Antibody Fv designs against peroxiredoxin-2

A phenylalanine on a loop of peroxiredoxin-2, flanked by nearby aspartates, marks one side of this site. Across from it lie a helix and a short stretch of strand. The structures here are computed rather than measured, so every effect on binding is a prediction.

Target: MASGNAHIGKPAPDFKATAVVDGAFKEVKLSDYKGKYVVLFFYPLDFTFVCPTEIIAFSNRAEDFRKLGCEVLGVSVDSQFTHLAWINTPRKEGGLGPLNIPLLADVTRRLSEDYGVLKTDEGIAYSLSRWLEAWQ

Starting design: VH: EVQLQQSGTVLARPGASVKMSCEASGYTGIKPNHHWVKQRPGQGLEWIGAIIPFQDTTSYIQKFKGKAKLTAVTSTTSVYMELSSLTNEDSAVYYCTLNDFATGSTYWGQGTLVTVSA VL: EIVLTQSPVTLSVTPGDSVSLSCRASRDIKILFHWFQQTSHESPRLLIKYVNILESGIPSRFSGSGSGTDFTLSINSVETEDFGMYFCQQSTPTRATFGGGTKLEIK

Structure prediction before any mutation:
């Protein structure tokens, strides 16, 4: 499916969501990333057997992205409470363990819808990445 | 609405075993973890262990390893705790709890009173 | 192993007073911290989850604050139904620890 408008020189769709950042809840907005590139990594659901390997791979490389002026954010329709539980579950038990990237709770599905990655019949996101430039 | 219903009062003799149940309803999403808590009369709350149905695993505090056994029935929302080799120190109210992932809220059963006497 | 130390052990107050209950963790537990109330002969109930999020149905006179190792439950203008035991808890999906409790009693 065609991507959103994030990397074609048009303004990225704004967002505001609760995220899990360093094991705590924080409100995250697009304006927090002014002057930076942002990778929005969408995935369907927490705690599925669908592999967490991609999320962990992004987390392991978070500092490499930062050196290039880029922040990586994970996004699903799960609540911040589900995200926190997943992070606090050991990897050997099906969890993520600690992450170096924020996980955004897209409970309203607005972020997934705005970026063109929402499966409207199921109310969950496709597993896709969006690259965007955060400016306003 | 999340509810937890526990089995009724147990009267037991020293050395026996008891098995109690906890049935959950009203939660949404993935199968929740259940935690078990002991409270002796006039005392505080003591965590026993947890059962993680999604991973088919259990976790216990060291004091209760070998004393408590947590199990779940695959096709239901029921979980069980068996206490073995009962002594007077096992006389207490035992609570089951559930954390609802959608809200982050913890819910408590009504408790099961276990009385161990000769 | 995480140890939670609650203070004071007992707090005697008159209805209408405002009070604070303390809980200290033996190490940084981030936001994995909750407060429960137990009034006589009932199951505990959740008051505050994740440090400062008020549980639905709990009166707004209850609030939580703190971070890392030091946590506080505040009750603004204590009411007669508030007397009882208060327990702090640290938990993850696979384990939990309770503090020893603070008894809130009428003066």
């Amino acid at each position: 499916m065609a991507s959103g408008n994030a990397h074609i020189g048009k303004p990225a769709p704004d967002f505001k969501a609760t995220a899990v950042v360093d094991g705590a809840f924080k409100e995250v907005k697009l304006s927090d990333y002014k002057g930076k590139y942002v990778v929005l990594f969408f995935y369907p659901l927490d705690f599925t057997f669908v592999c967490p390997t991609e999320i962990i791979a992004f987390s392991n490389r978070a500092e490499d992205f930062r050196k290039l002026g880029c922040e990586v954010l994970g996004v699903s329709v799960d609540s911040q409470f589900t995200h926190l539980a997943w992070i606090n579950t050991p990897r050997k038990e099906g969890g993520l363990g600690p992450l170096n990237i924020p996980l955004l709770a897209d409970v309203t599905r607005r972020l997934s819808e705005d970026y063109g990655v929402l499966k409207t019949d199921e109310g969950i996101a496709y597993s896709l990445s969006r690259w965007l430039e955060a400016w306003q | 609405e999340v509810q937890l219903q526990q089995s009724g009062t147990v009267l037991a003799r020293p050395g026996a075993s008891v098995k109690m149940s906890c049935e959950a309803s009203g939660y949404t999403g993935i199968k929740p973890n259940h935690h078990w808590v002991k409270q002796r009369p006039g005392q505080g709350l003591e965590w026993i262990g947890a059962i993680i149905p999604f991973q088919d695993t259990t976790s216990y505090i060291q004091k209760f390893k070998g004393k408590a056994k947590l199990t779940a029935v695959t096709s239901t929302t029921s979980v069980y705790m068996e206490l073995s080799s009962l002594t007077n120190e096992d006389s207490a109210v035992y609570y089951c709890t559930l954390n609802d992932f959608a809200t982050g809220s913890t819910y408590w059963g009504q408790g099961t009173l276990v009385t161990v006497s000769a | 192993e995480i140890v939670l130390t609650q203070s004071p052990v007992t707090l005697s107050v008159t209805p209408g007073d405002s009070v604070s209950l303390s809980c200290r963790a033996s190490r940084d537990i981030k936001i994995l911290f909750h407060w429960f109330q137990q009034t006589s002969h009932e199951s505990p109930r959740l008051l505050i989850k994740y440090v400062n999020i008020l549980e639905s149905g709990i009166p707004s006179r209850f609030s939580g604050s703190g971070s890392g190792t030091d946590f506080t439950l505040s009750i603004n203008s204590v009411e007669t139904e508030d007397f009882g035991m208060y327990f702090c808890q640290q938990s993850t999906p696979t384990r939990a620890t309770f503090g020893g409790g603070t008894k809130l009693e009428i003066k």

Binder residues are marked HC (heavy chain) or LC (light chain) and numbered sequentially along each chain; unmarked residues are the target's. At the start, HC meets Phe47, Ser79, Thr82, Ala85, Glu93 and Gly94, while LC covers the hydrophobic patch of Phe25, Phe81 and Leu84. Each design is made from, and compared with, the best design so far.

LC Phe33Leu, in CDR-L1, leaves predicted binding about the same. Neither side chain makes steady contact with the target. New contacts elsewhere, with Phe47 and Thr48, bring no clear benefit, and the mutation is dropped.

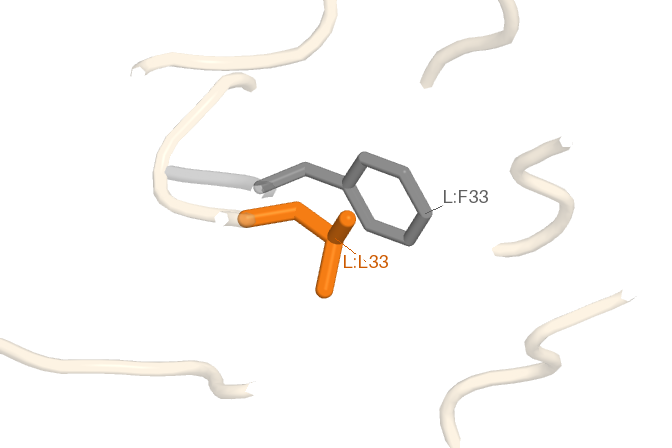
LC Phe33Leu has no target residue close enough to draw; close-ups show the old side chain in gray, the new in orange and target residues in blue. Only one of the repeated predictions is pictured each time, with dashes for its possible hydrogen bonds; the discussion ignores those that don't recur across predictions.

With LC Leu32Phe, predicted binding is much weaker. The leucine rests against Leu84 and Asn88 on the helix, whereas the variant cannot be placed reliably. A rigid ring may be too bulky here.

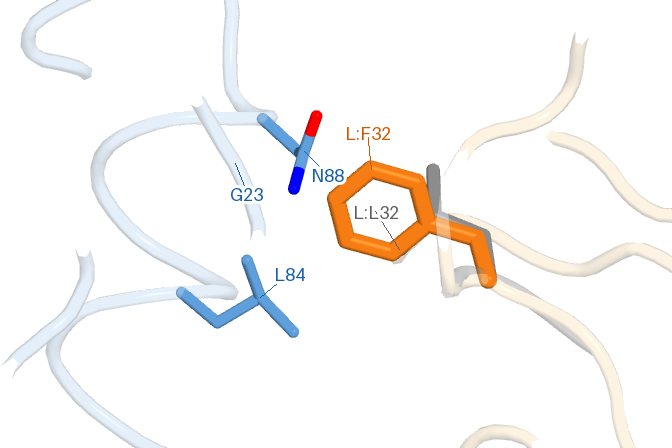
LC Leu32Phe is laid onto the earlier pose, with Gly23, Leu84 and Asn88.

LC Ile31Met also makes predicted binding much weaker. The isoleucine fits against Ala24, Phe25 and Leu84, and with methionine the binding mode becomes uncertain. Both are hydrophobic, so the compact, branched shape probably matters.

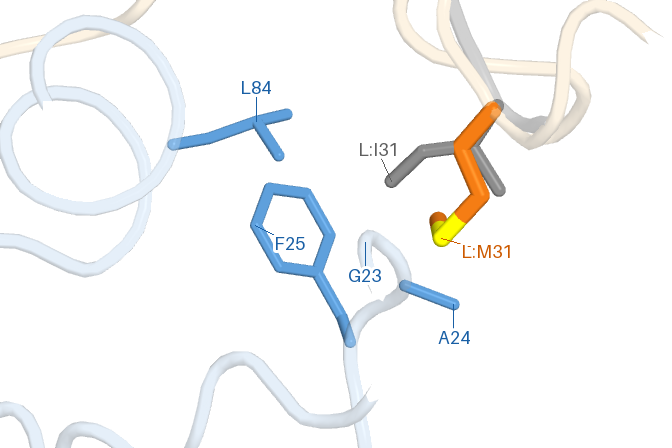
LC Ile31Met is laid onto the earlier pose, with Gly23, Ala24, Phe25 and Leu84.

Combining HC Phe54Val with LC Tyr50Ile gives much weaker predicted binding. HC Phe54, in CDR-H2, lies against Phe47, and LC Tyr50, in CDR-L2, spans Phe25, Phe81 and Leu84. No dependable complex emerges with both rings gone, and either loss could be responsible.

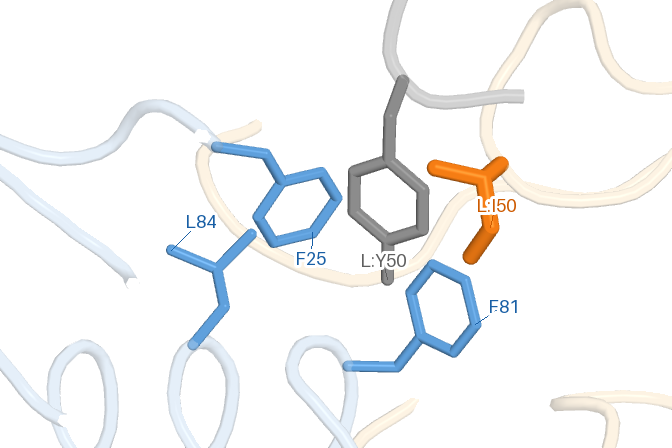
LC Tyr50Ile is shown with Phe25, Phe81 and Leu84.

HC Phe101Leu, in CDR-H3, makes predicted binding stronger. The backbone hydrogen bonds to Ser79 and Thr82 persist, as does contact with Ala85, and the leucine also nestles against Thr82. The smaller side chain seems to fit the helix better. This becomes the best design so far.

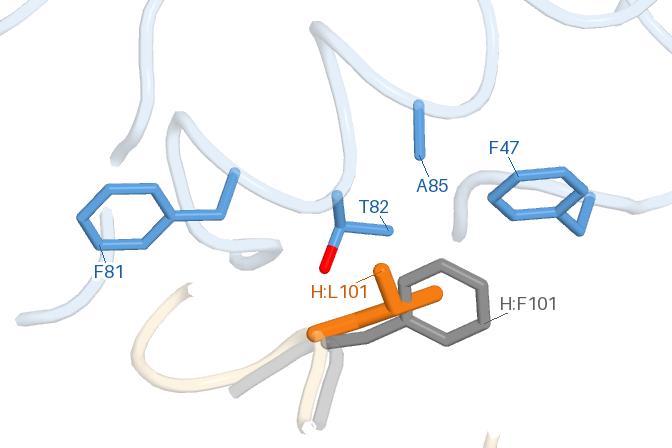
HC Phe101Leu is shown with Phe47, Phe81, Thr82 and Ala85.

After LC Thr94Ser, in CDR-L3, predicted binding is essentially unchanged. Threonine grazes Pro90 and Glu93, and serine only Glu93, so the methyl group appears to add little. Threonine stays.

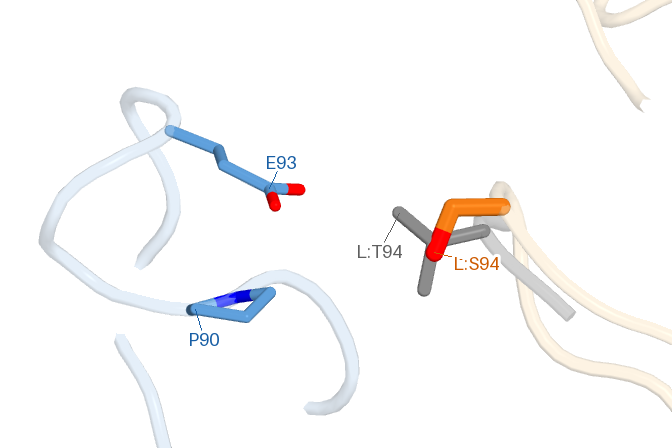
LC Thr94Ser is shown with Pro90 and Glu93.

The design with HC Thr103Ile and LC Thr92Asn has much weaker predicted binding. HC Thr103 just brushes Phe81, LC Thr92 sits against Asn88, and the variant finds no reliable placement. Larger side chains might crowd the helix, but the two effects cannot be separated.

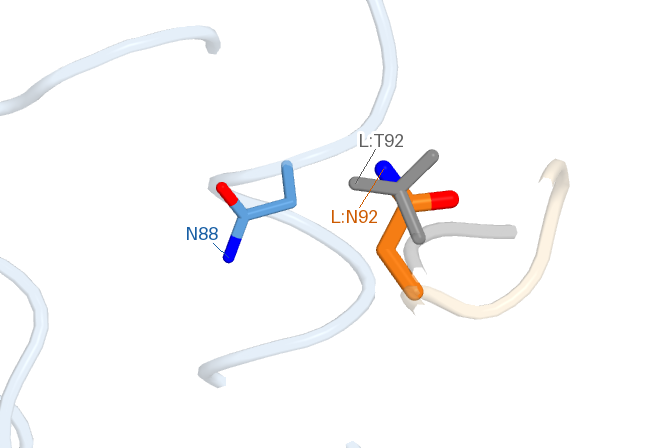
LC Thr92Asn is laid onto the earlier pose, beside Asn88.

Predicted binding is stronger with HC Ala102Asp. Like the alanine, this CDR-H3 aspartate only skims Ser79, Phe81 and Thr82, so its own contacts do not explain the gain. Elsewhere, HC Lys31 gains a salt bridge with Asp78 and a hydrogen bond to the Asp46 backbone, and HC Gln55 bonds to the Phe47 backbone. HC Gln55 leaves Glu93, and LC Pro93 leaves Asn88. The benefit may come from a small resettling of the loops. The mutation is kept.

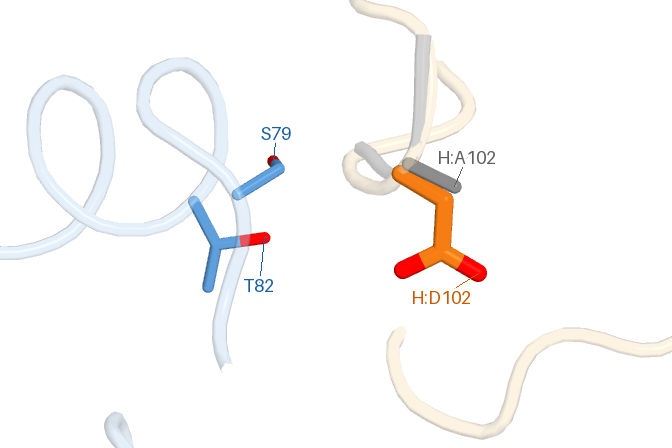
HC Ala102Asp is shown with Ser79 and Thr82.

LC Ile31Thr results in weaker predicted binding. Threonine holds on to Ala24 and adds a hydrogen bond to the Gly23 backbone, but loses Phe25 and Leu84. The polar bond apparently does not repay the lost hydrophobic contact.

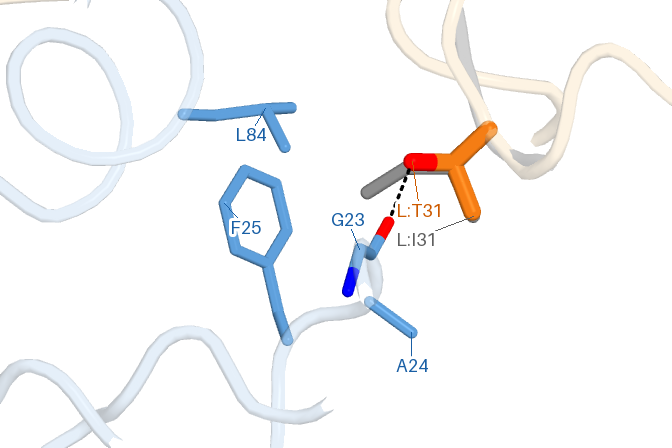
LC Ile31Thr is shown with Gly23, Ala24, Phe25 and Leu84.

When HC Gly104Asp is paired with LC Lys30Glu, predicted binding is much weaker. The glycine lies at the edge of Phe81 and the lysine at the edge of Asp22 and Gly23; the variant has no trustworthy pose. Glutamate could repel Asp22, or aspartate could sit poorly beside Phe81, but neither is tested alone.

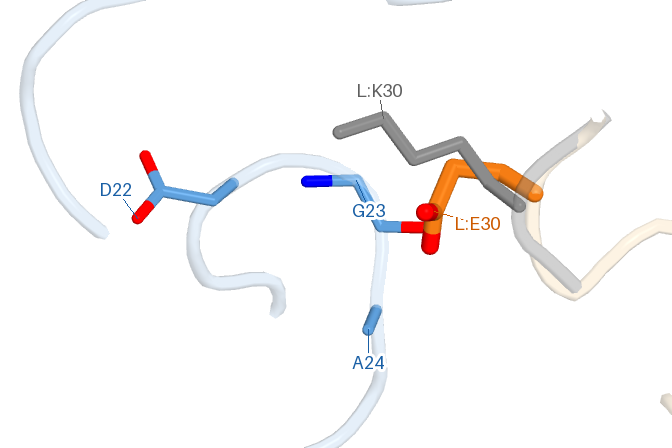
LC Lys30Glu is laid onto the earlier pose, with Asp22, Gly23 and Ala24.

HC Lys31Asn together with HC Thr57Asp makes predicted binding much weaker. In CDR-H1, the asparagine loses the lysine's bonds to Asp46 and Asp78 and hardly reaches Phe47. In CDR-H2, the aspartate loses the threonine's contact with Glu93 and the hydrogen bond to its backbone, perhaps through charge repulsion. HC Gln55 also lets go of Phe47 and Gly94. Either mutation may contribute.

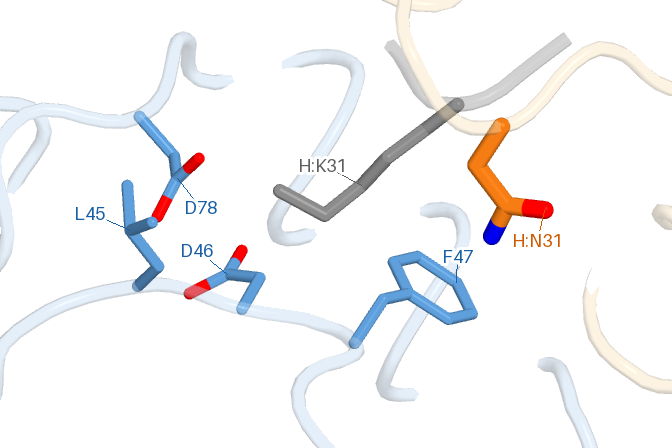
HC Lys31Asn is shown with Leu45, Asp46, Phe47 and Asp78.

For LC Tyr50Trp, predicted binding is much weaker. Tryptophan keeps Phe81 but loses Phe25 and Leu84, and the binder shifts. HC Asp102 gains contact with Ser79, including a hydrogen bond, but approaches the like-charged Asp78. HC Lys31 and HC Thr57 lose their bonds to the target backbone. The larger ring probably does not fit the patch.

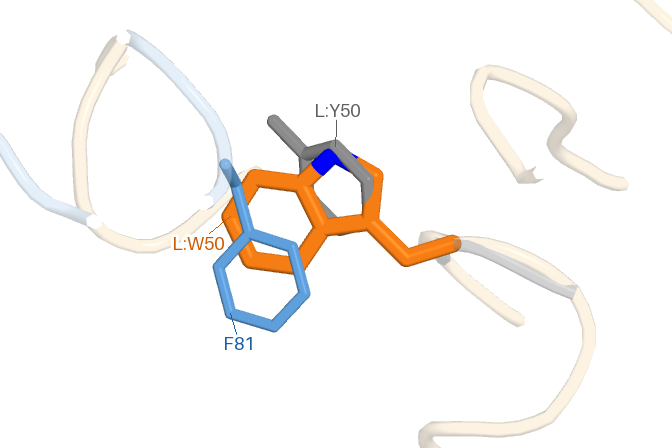
LC Tyr50Trp is shown with Phe81, with the old binder laid onto the new pose.

LC Tyr50Ser likewise gives much weaker predicted binding, with no settled placement. Serine is presumably too small and polar to cover Phe25, Phe81 and Leu84. Together with the tryptophan result, this suggests a need for a ring of tyrosine's size.

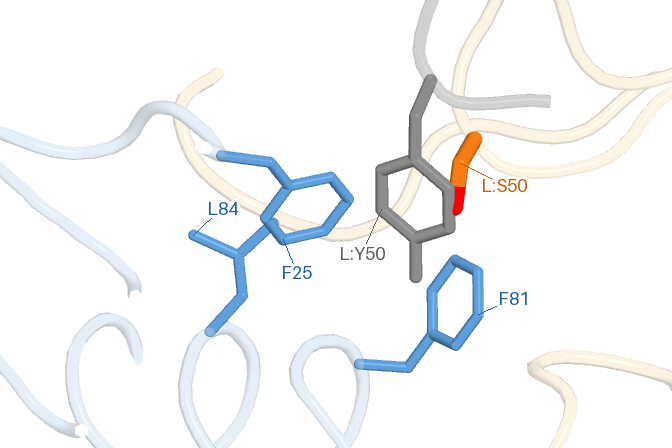
LC Tyr50Ser is shown with Phe25, Phe81 and Leu84.

HC Lys31Leu makes no clear difference to predicted binding. Leucine stays against Phe47 but gives up the Asp78 salt bridge and the Asp46 hydrogen bond, and HC Gln55 loses some contact with Phe47. Those polar bonds thus seem dispensable when a hydrophobic side chain takes over. Lysine is retained.

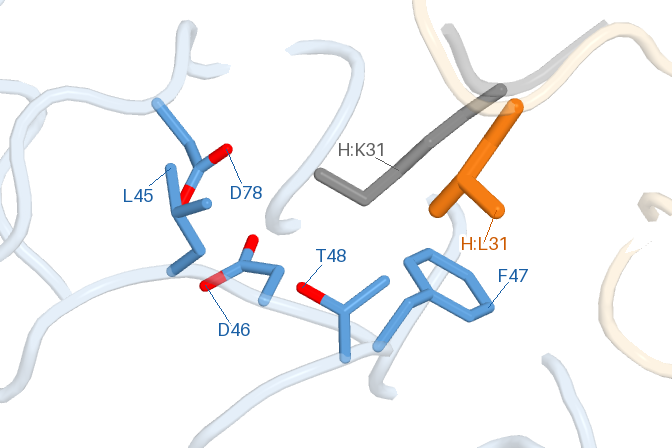
HC Lys31Leu is shown with Leu45, Asp46, Phe47, Thr48 and Asp78.

With HC Lys31Arg and HC Gln55Leu, predicted binding is stronger. Arginine keeps the Asp78 salt bridge but not the contacts with Asp46 and Phe47. Leucine lies against Phe47 and Gly94, as glutamine does, without the hydrogen bond. HC Asp102 gains a hydrogen bond to Thr82, while HC Leu101 loses its Ser79 bond and some contact with Thr82. A nonpolar neighbor may suit Phe47, and arginine may pair well with Asp78, but neither can be credited alone. Both are kept.

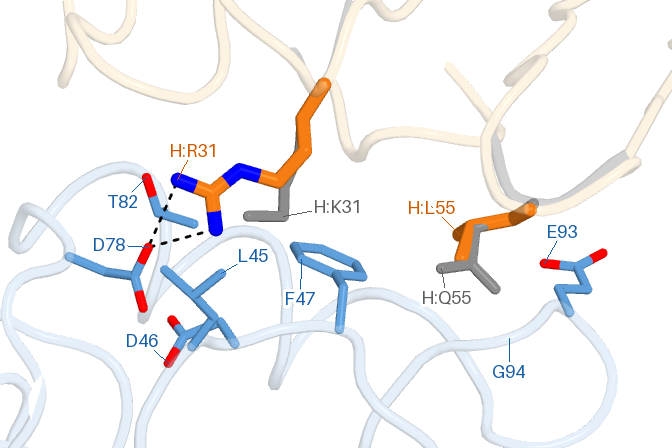
HC Lys31Arg and HC Gln55Leu are shown with Leu45, Asp46, Phe47, Asp78, Thr82, Glu93 and Gly94.

This last design is the best overall. It carries HC Lys31Arg, HC Gln55Leu, HC Phe101Leu and HC Ala102Asp, with LC unchanged. Its interface is modeled with confidence, and its predicted binding is much stronger than the starting design's.

Final design: VH: EVQLQQSGTVLARPGASVKMSCEASGYTGIRPNHHWVKQRPGQGLEWIGAIIPFLDTTSYIQKFKGKAKLTAVTSTTSVYMELSSLTNEDSAVYYCTLNDLDTGSTYWGQGTLVTVSA VL: EIVLTQSPVTLSVTPGDSVSLSCRASRDIKILFHWFQQTSHESPRLLIKYVNILESGIPSRFSGSGSGTDFTLSINSVETEDFGMYFCQQSTPTRATFGGGTKLEIK

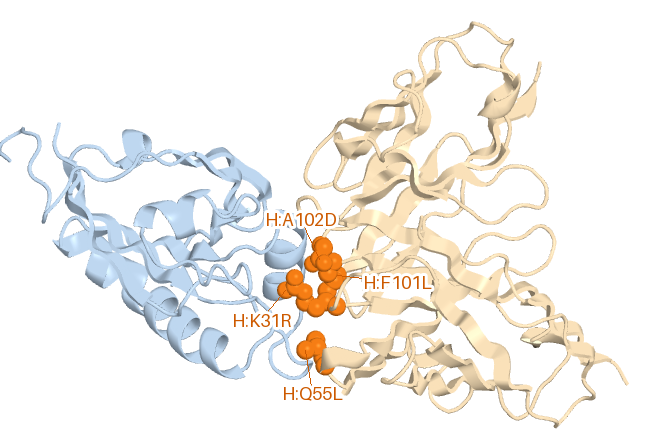
The final complex has the target in pale blue, the binder in pale orange and the side chains that differ from the start as orange spheres.

The predictions favor closely fitted hydrophobic cover over Phe25, Phe81 and Leu84: tyrosine at LC 50, isoleucine at LC 31 and leucine at LC 32, supported by LC Ile53. Around Phe47 they favor nonpolar side chains, supplied by HC Phe54, HC Leu55 and HC Leu101. Polar links come from HC Arg31 to Asp78, HC Thr57 to the Glu93 backbone, and HC Leu101's backbone and HC Asp102 to the region of Ser79 and Thr82. HC 31 also tolerates leucine, and LC 33 and LC 94 accept conservative changes.

The predictions argue against bulkier, longer or small polar replacements on the hydrophobic patch. They also suggest caution with new acids near Asp22, Phe81 or Glu93, and with larger side chains at HC 103 or LC 92, although that evidence comes only from paired mutations.